# Varying a nanobody against a STAS/SEC14 domain protein

The target is a STAS/SEC14 domain-containing protein from Cytophagales.

Target sequence: MATQELLSQPHLLISYDYENEWLYADWIGDQDLQSVQEGCEQLLEFLKAERCQKVLNDNSRVTSMWSDAAEWGGKVWFPAMAEGGLKYFAWVYSPNHYSRLSTDLMLGYTTSPIVATFDDIGTASAWLRQM

Starting nanobody, numbered sequentially along the chain: EVQLVESGGGVVQPGGSLRLSCAASGFTFSNLLMYWYRQAAGIERELIASISWDGYGAYVDSVKGRFTISRDNSENTMYLQMNSLRAEDTGLYYCAATPRVGGVILYQKYWGQGTLVTVSS

Predicted starting complex, target first:
Amino acid sequence: MATQELLSQPHLLISYDYENEWLYADWIGDQDLQSVQEGCEQLLEFLKAERCQKVLNDNSRVTSMWSDAAEWGGKVWFPAMAEGGLKYFAWVYSPNHYSRLSTDLMLGYTTSPIVATFDDIGTASAWLRQM
Amino acid sequence: EVQLVESGGGVVQPGGSLRLSCAASGFTFSNLLMYWYRQAAGIERELIASISWDGYGAYVDSVKGRFTISRDNSENTMYLQMNSLRAEDTGLYYCAATPRVGGVILYQKYWGQGTLVTVSS
């Protein structure tokens, strides 16, 4: 089993899991329009470089509302990810209510790819592994 | 299968108010993530608001401060209180729901038939 760190920034860690063949995005702390857009574009670049079809997106350490990015995320970024090869996106919710509402809003704008949300990473990982 | 029925639409003057209802059946109501959308003539359906299982609402900018989303789990009903209505709020209003069991939302939303709101000026 091996993972490779691809990005390490105060607000976002991205790694590739060679055993499961997915990208893991670990978002940390307060997020806003700028940090979400920057991190999402980096994740898109890594998706294409790894030719990856699965993302495990972890918001369990996100501590703020980022709903200003929700429309962009759903209408622009997710379609770009799907075009780049993404098929399955597992999203672990933040325990922060406003961050959870931001996720729900973004999903309201989203029509692709297949997204599933979870309260914990264990359940998210199990689902994604079956895909 | 989740079934959704909207009601409460009608004709109202600018500045007026309406309350829309969305009755849900076919799934445990407290496990539904629910939304309101609207569709004006000639435009694609647009998101207005969402409400979580535990009653927290979120809104798009165009309706913030004027609309309030709520739910009553004992009545299996979601509501949209619309105040300070404007002509541009005219359209078909749809409720939508995504079941949540163990955190799985698989791209599918269940839709109601829509209820018409006309704000006449």
């Amino acid at each position: 089993m091996a993972t490779q760190e691809l990005l390490s920034q105060p607000h976002l860690l991205i790694s590739y899991d060679y055993e499961n063949e997915w990208l893991y995005a670990d978002w940390i702390g307060d997020q806003d329009l700028q940090s979400v857009q920057e991190g999402c574009e980096q994740l898109l670049e890594f998706l294409k470089a790894e030719r990856c079809q699965k993302v495990l997106n972890d918001n369990s350490r996100v501590t703020s509302m980022w709903s200003d990015a929700a429309e962009w995320g759903g209408k622009v970024w997710f379609p770009a990810m799907a075009e780049g090869g993404l098929k399955y996106f597992a999203w672990v919710y933040s325990p922060n209510h406003y961050s959870r509402l931001s996720t729900d809003l973004m999903l309201g704008y989203t029509t692709s790819p297949i997204v599933a949300t979870f309260d914990d990473i264990g359940t998210a990982s199990a689902w994604l592994r079956q895909m | 299968e989740v079934q959704l029925v909207e009601s409460g639409g009608g004709v109202v003057q600018p500045g007026g108010s309406l309350r829309l209802s969305c009755a849900a059946s076919g799934f445990t109501f407290s496990n539904l993530l629910m939304y309101w959308y609207r569709q004006a003539a000639g435009i694609e359906r647009e998101l207005i608001a969402s409400i979580s299982w535990d009653g927290y609402g979120a809104y798009v900018d165009s309706v913030k401060g004027r609309f309030t989303i709520s739910r009553d789990n004992s009545e299996n009903t979601m509501y949209l209180q619309m105040n300070s209505l404007r002509a541009e709020d005219t359209g078909l209003y749809y409720c939508a729901a995504t079941p949540r069991v163990g955190g799985v939302i698989l791209y599918q939303k269940y839709w109601g038939q829509g209820t018409l709101v006309t704000v006449s000026s």

Nothing here was measured: the structures and the effects on binding are all computed predictions.

## The CDR loops and the target's strand

Round 1 tries R100I in the binder's CDR3, where the arginine only grazes target T117 and F118. The mutation leaves the predicted hold on the target far looser, so the starting design remains the template. The variant cannot be placed reliably on the target. Arginine's charge or reach may matter, though its faint contacts do not explain so large a loss.

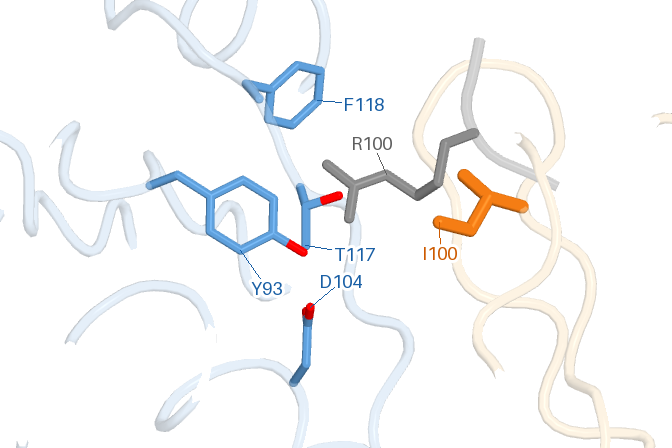
R100I is shown near target Y93, D104, T117 and F118, with the old side chain gray, the new one orange and target residues blue. Throughout, dashed lines are the polar contacts of just the one model drawn; a bond that most other predictions lack is treated as absent in the text.

Round 2 makes L33D+Y56F. In CDR1, L33 rests against target D104, and in CDR2, Y56 lies on target H97 and L101. After these mutations, predicted affinity is much lower, and no dependable pose emerges. Placing an aspartate beside the acidic target D104 plausibly causes repulsion, but the two changes are not tested separately.

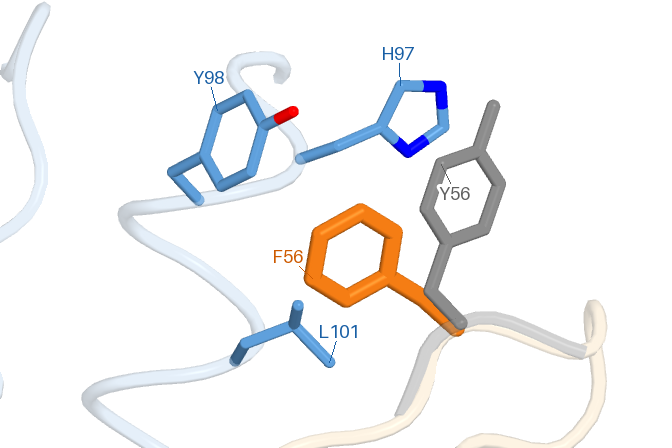
Y56F is laid onto the earlier design's pose, beside target H97, Y98 and L101.

Round 3 brings I105T to CDR3, where the isoleucine brushes the target's strand at V115, A116 and T117. In the model, the mutation appears favorable to binding, and it joins the template. Binder T105 hydrogen-bonds to target T117, and their backbones pair as well. Binder Y107 also shifts from target I114 to target L107 and T110. Threonine keeps the branched shape that suits a strand while adding a hydroxyl, which probably fits this polar neighbor better.

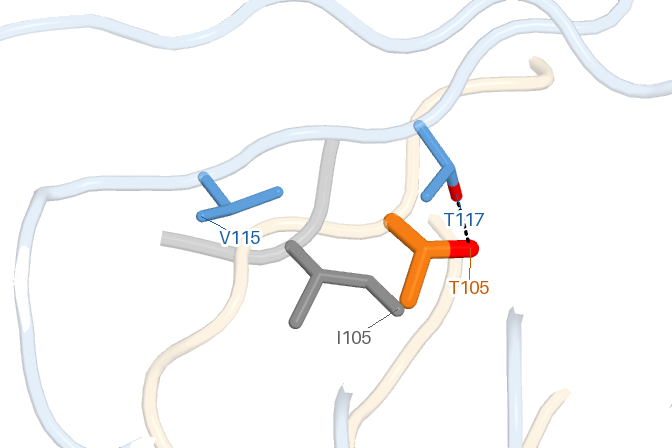
I105T is shown with target V115 and T117.

Round 4 combines W53F+Y107Q. Binder W53 leans on target Y93. Binder Y107 touches target L107, T110, T111 and V115 and hydrogen-bonds to the backbone of each. Following this pair, predicted binding is enhanced, and both mutations are carried forward.

F53 has no lasting contact, while Q107 still touches target L107 and V115 and keeps the backbone pairing with V115. Binder T105 loses a hydrogen bond to target T117. These thinner contacts do not explain the gain, and neither mutation can take the credit alone.

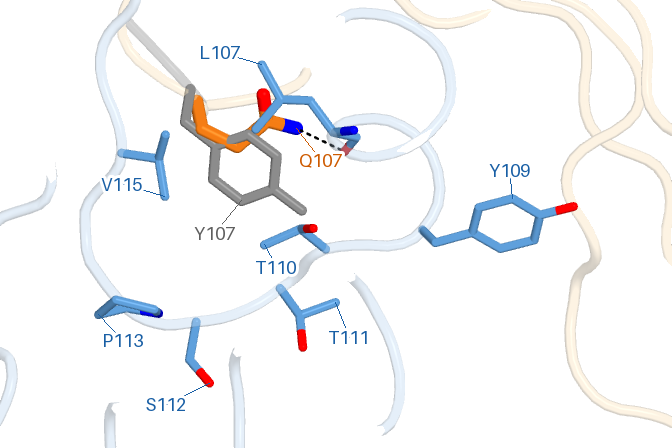
Y107Q is shown among target residues including L107, T110, T111 and V115.

## The helix face and the neighboring strand

Round 5 evaluates S52R+K109H. Binder S52 lightly touches target D104, and binder K109 hydrogen-bonds to the backbone of target L107. This variant is predicted to bind much more weakly than the template and is dropped.

R52 forms a salt bridge with target D104 and a hydrogen bond to target Y93, and presses against target L101 and the positively charged target R100. H109 loses the backbone bond and merely skims target G108. Charge repulsion, the lost bond or both may outweigh the new contacts.

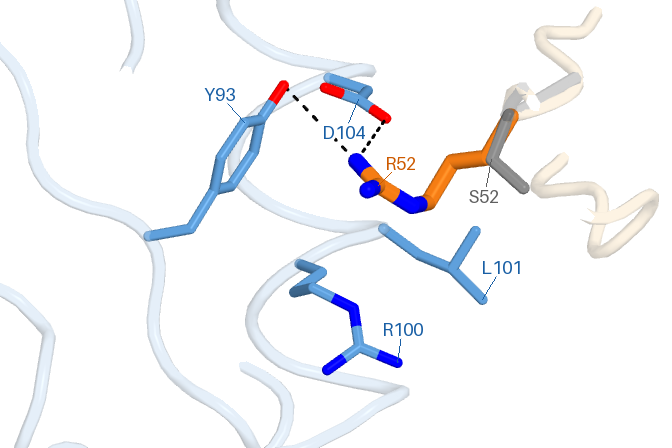
S52R is shown with target Y93, R100, L101 and D104.

Round 6 tests Y35L. This CDR1 tyrosine hydrogen-bonds to the backbone of target D104 and lies over target G108. The mutation makes the modelled grip far looser, so tyrosine stays. Leucine hardly reaches G108 and has no hydroxyl to offer. A glycine leaves a helix's backbone exposed, which likely suits a flat ring with a polar tip.

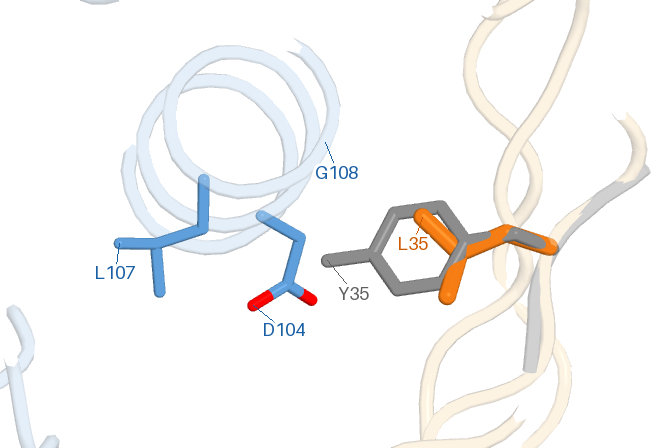
Y35L is shown with target D104, L107 and G108.

Round 7 pairs G57V+Q107T. Binder G57 grazes target L101, while Q107 contacts target L107 and V115. With both changes, computed affinity is much lower, and neither is kept.

V57 still only grazes L101. T107 keeps the V115 pairing, trades target L107 for T110 and bonds to the backbone of target P113, while binder Y35 gains a bond to the backbone of target G108. The cost may lie in losing the leucine contact, or in replacing a glycine whose flexibility CDR2 needs.

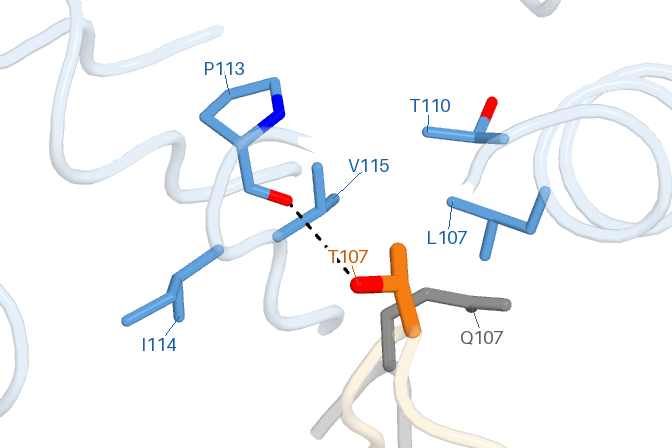
Q107T is shown with target L107, T110, P113, I114 and V115.

Round 8 makes D54E+Q107H. Binder D54, salt-bridged to target R100 in the starting design, has no steady partner in this template, and Q107 sits against target L107 and V115. The pair seems to favor binding in the prediction, and the variant becomes the template.

E54 only just reaches target R100. H107 retains glutamine's contacts, extends across target A116 and T117, and hydrogen-bonds to T117. A polar ring covering more of the strand is a plausible reason for the gain, although E54 may contribute.

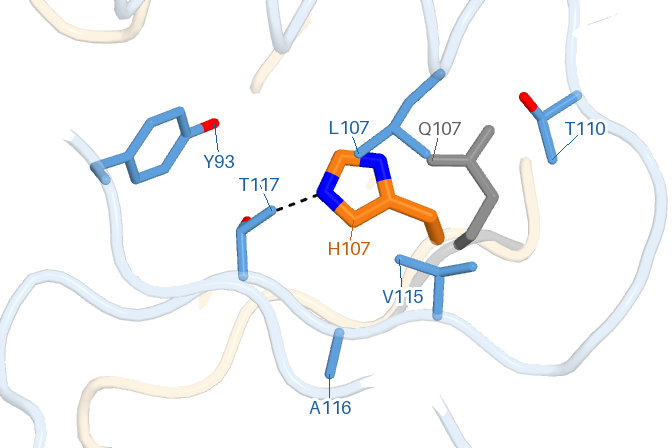
Q107H is shown with target residues including L107, V115, A116 and T117.

## CDR1 and CDR2 along the helix

Round 9 tries L33Y+S52T. Binder L33 rests on target D104, and S52 brushes target L101 and D104. Following these mutations, predicted binding is sharply reduced, and the template stands. The model finds no convincing placement for the variant. Both side chains grow, so crowding against the helix is possible.

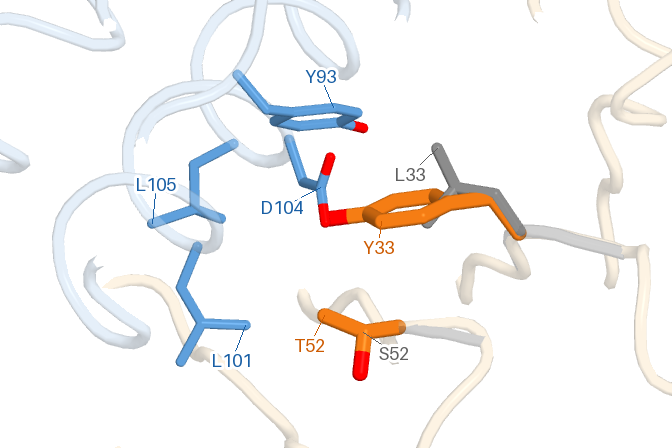
L33Y+S52T is laid onto the earlier design's pose, near target Y93, L101, D104 and L105.

Round 10 evaluates L33F+K109R, changing the leucine on target D104 and the lysine bonded to the backbone of target L107. This binder is expected to bind far more weakly than the template and is set aside.

F33 still touches D104, R109 bonds to the backbones of target L107, G108 and T110, and binder V60 meets target Y109. However, binder Y35 loses its bond to target D104, and binder L47 and Y56 lose contact with target L105 and L101, respectively. One or both larger residues may be nudging the binder out of its seat on the helix.

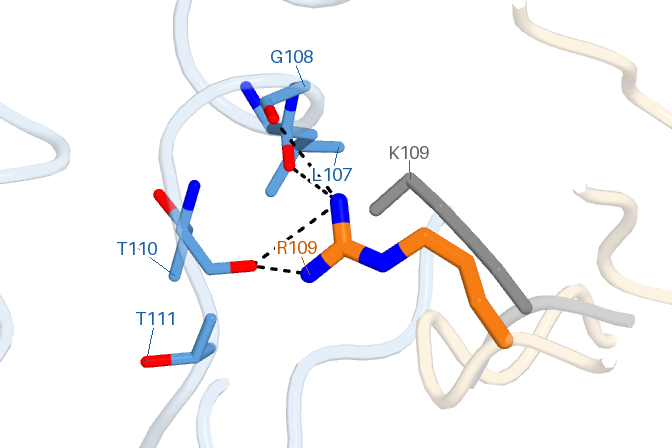
K109R is shown with target L107, G108, T110 and T111.

Round 11 introduces Y56Q, replacing the ring that lies on target H97 and L101. The predicted hold stays about as it was, and the template keeps tyrosine. Glutamine touches both residues and adds a hydrogen bond to H97, perhaps making up for the ring. A salt bridge present in the template, between binder R100 and target D119, disappears without evident cost.

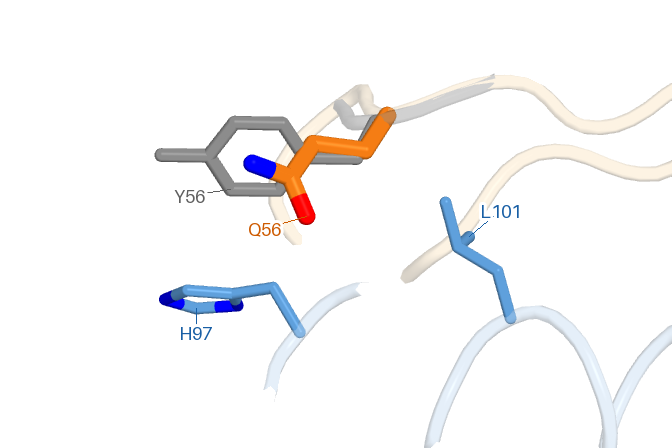
Y56Q is shown with target H97 and L101.

Round 12 makes L33V, shortening the side chain that meets target D104. After this mutation, modelled affinity is much lower, so leucine stays. Valine still contacts D104, while binder V104 loses touch with target W127. The contacts say little about why the drop is so large, but leucine's length and shape may help seat the binder.

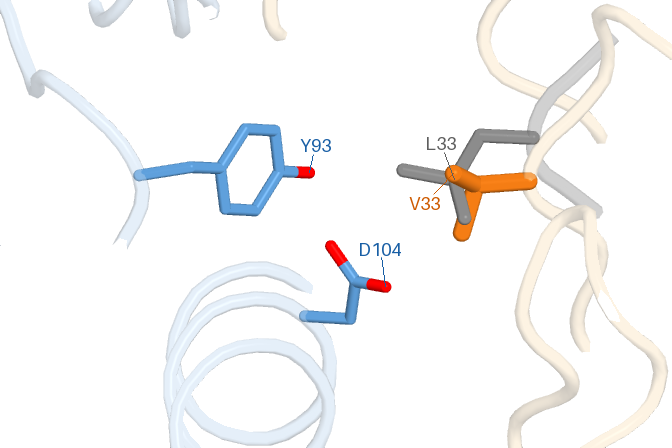
L33V is shown with target Y93 and D104.

Round 13 tests Y56E, again at the tyrosine on target H97 and L101. It appears largely inconsequential for predicted binding and is not adopted. Glutamate keeps only the L101 contact, suggesting that a ring is dispensable here. Binder R100 and V104 also lose their contacts with target D119 and W127, so losing W127 is unlikely to explain round 12 by itself.

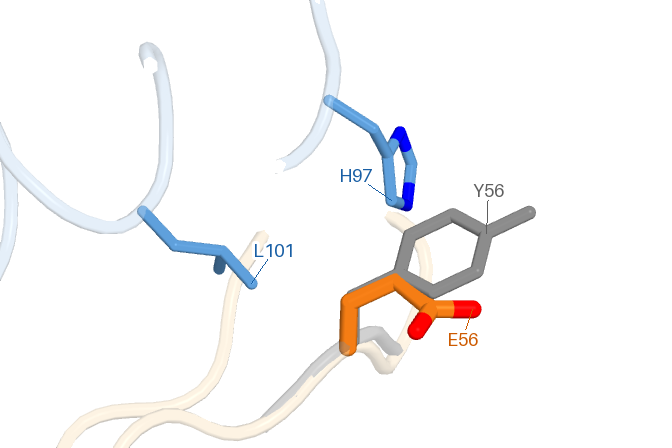
Y56E is shown with target H97 and L101.

## CDR3 around target F118 and W127

Round 14 makes G103S, at a binder glycine that skims target T117, F118 and T123. Following the mutation, computed binding is essentially unaltered, and glycine is retained. Serine makes the same light contacts, so there seems to be room for a small side chain. The salt bridge to target D119 again drops out.

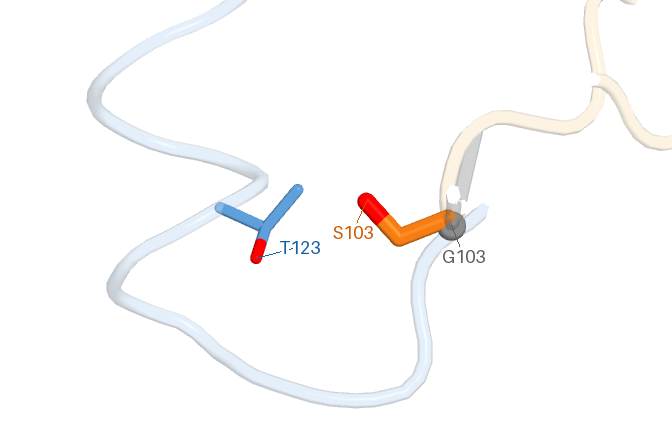
G103S is shown with target T123.

Round 15 evaluates L106V, where the binder's leucine lightly touches target I114, V115, A116 and W127. The variant is predicted to bind about as strongly as the template, which is unchanged. Valine brushes the same residues, suggesting that neither side chain bears much load.

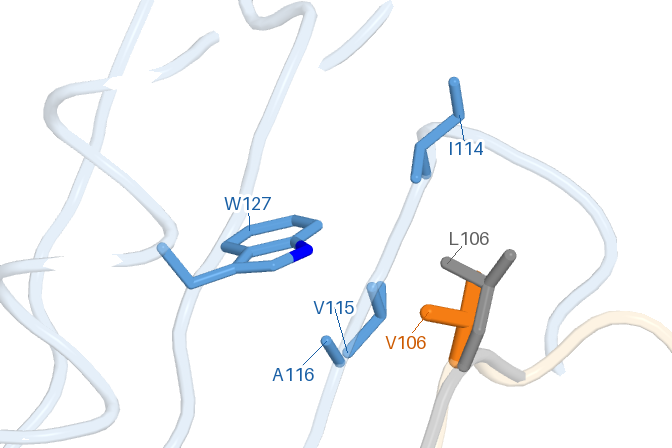
L106V is shown with target I114, V115, A116 and W127.

Round 16 tries V104I, at the binder valine nestled against target F118 and W127. It leaves the modelled hold much as it was, and valine stays. Isoleucine contacts both aromatic rings too, so the extra carbon apparently fits but adds little.

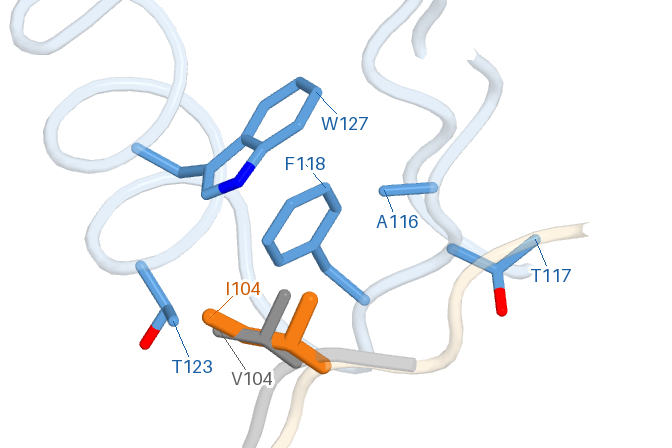
V104I is shown with target A116, T117, F118, T123 and W127.

## The whole interface

The best design is the template from round 8, carrying W53F+D54E+I105T+Y107H relative to the start. Its predicted binding is far better than the starting design's, and its interface is modelled with confidence.

Final sequence: EVQLVESGGGVVQPGGSLRLSCAASGFTFSNLLMYWYRQAAGIERELIASISFEGYGAYVDSVKGRFTISRDNSENTMYLQMNSLRAEDTGLYYCAATPRVGGVTLHQKYWGQGTLVTVSS

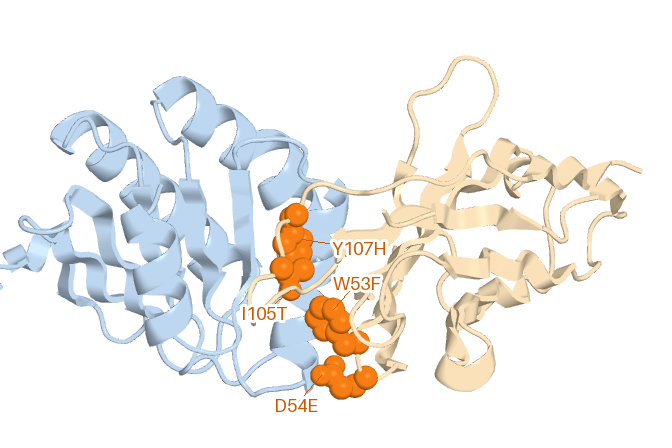
The final complex is shown with the target pale blue, the binder pale orange and side chains that differ from the start as orange spheres.

Along the target's helix, the predictions favor a close fit: leucine at binder position 33 against target D104, and tyrosine at 35 to cover target G108 and bond to the backbone. Binder Y37 and K109 add further bonds to the target's backbone, and L47 supplies hydrophobic contact, though none of these three is varied alone.

Along the target's strand, they favor CDR3 residues that pair with the backbone and offer polar side chains: threonine at 105 and, alongside E54, histidine at 107. Either valine or isoleucine at binder position 104 suits target F118 and W127, and binder positions 56, 103 and 106 tolerate the single mutations tried.

The predictions argue against shortening binder L33, or swapping binder Y35 or R100 for a branched hydrophobic residue. Charge or bulk at 33, larger residues at 52 and 57, threonine at 107 and replacements for K109 also look risky in the binder, although that evidence comes only from paired mutations.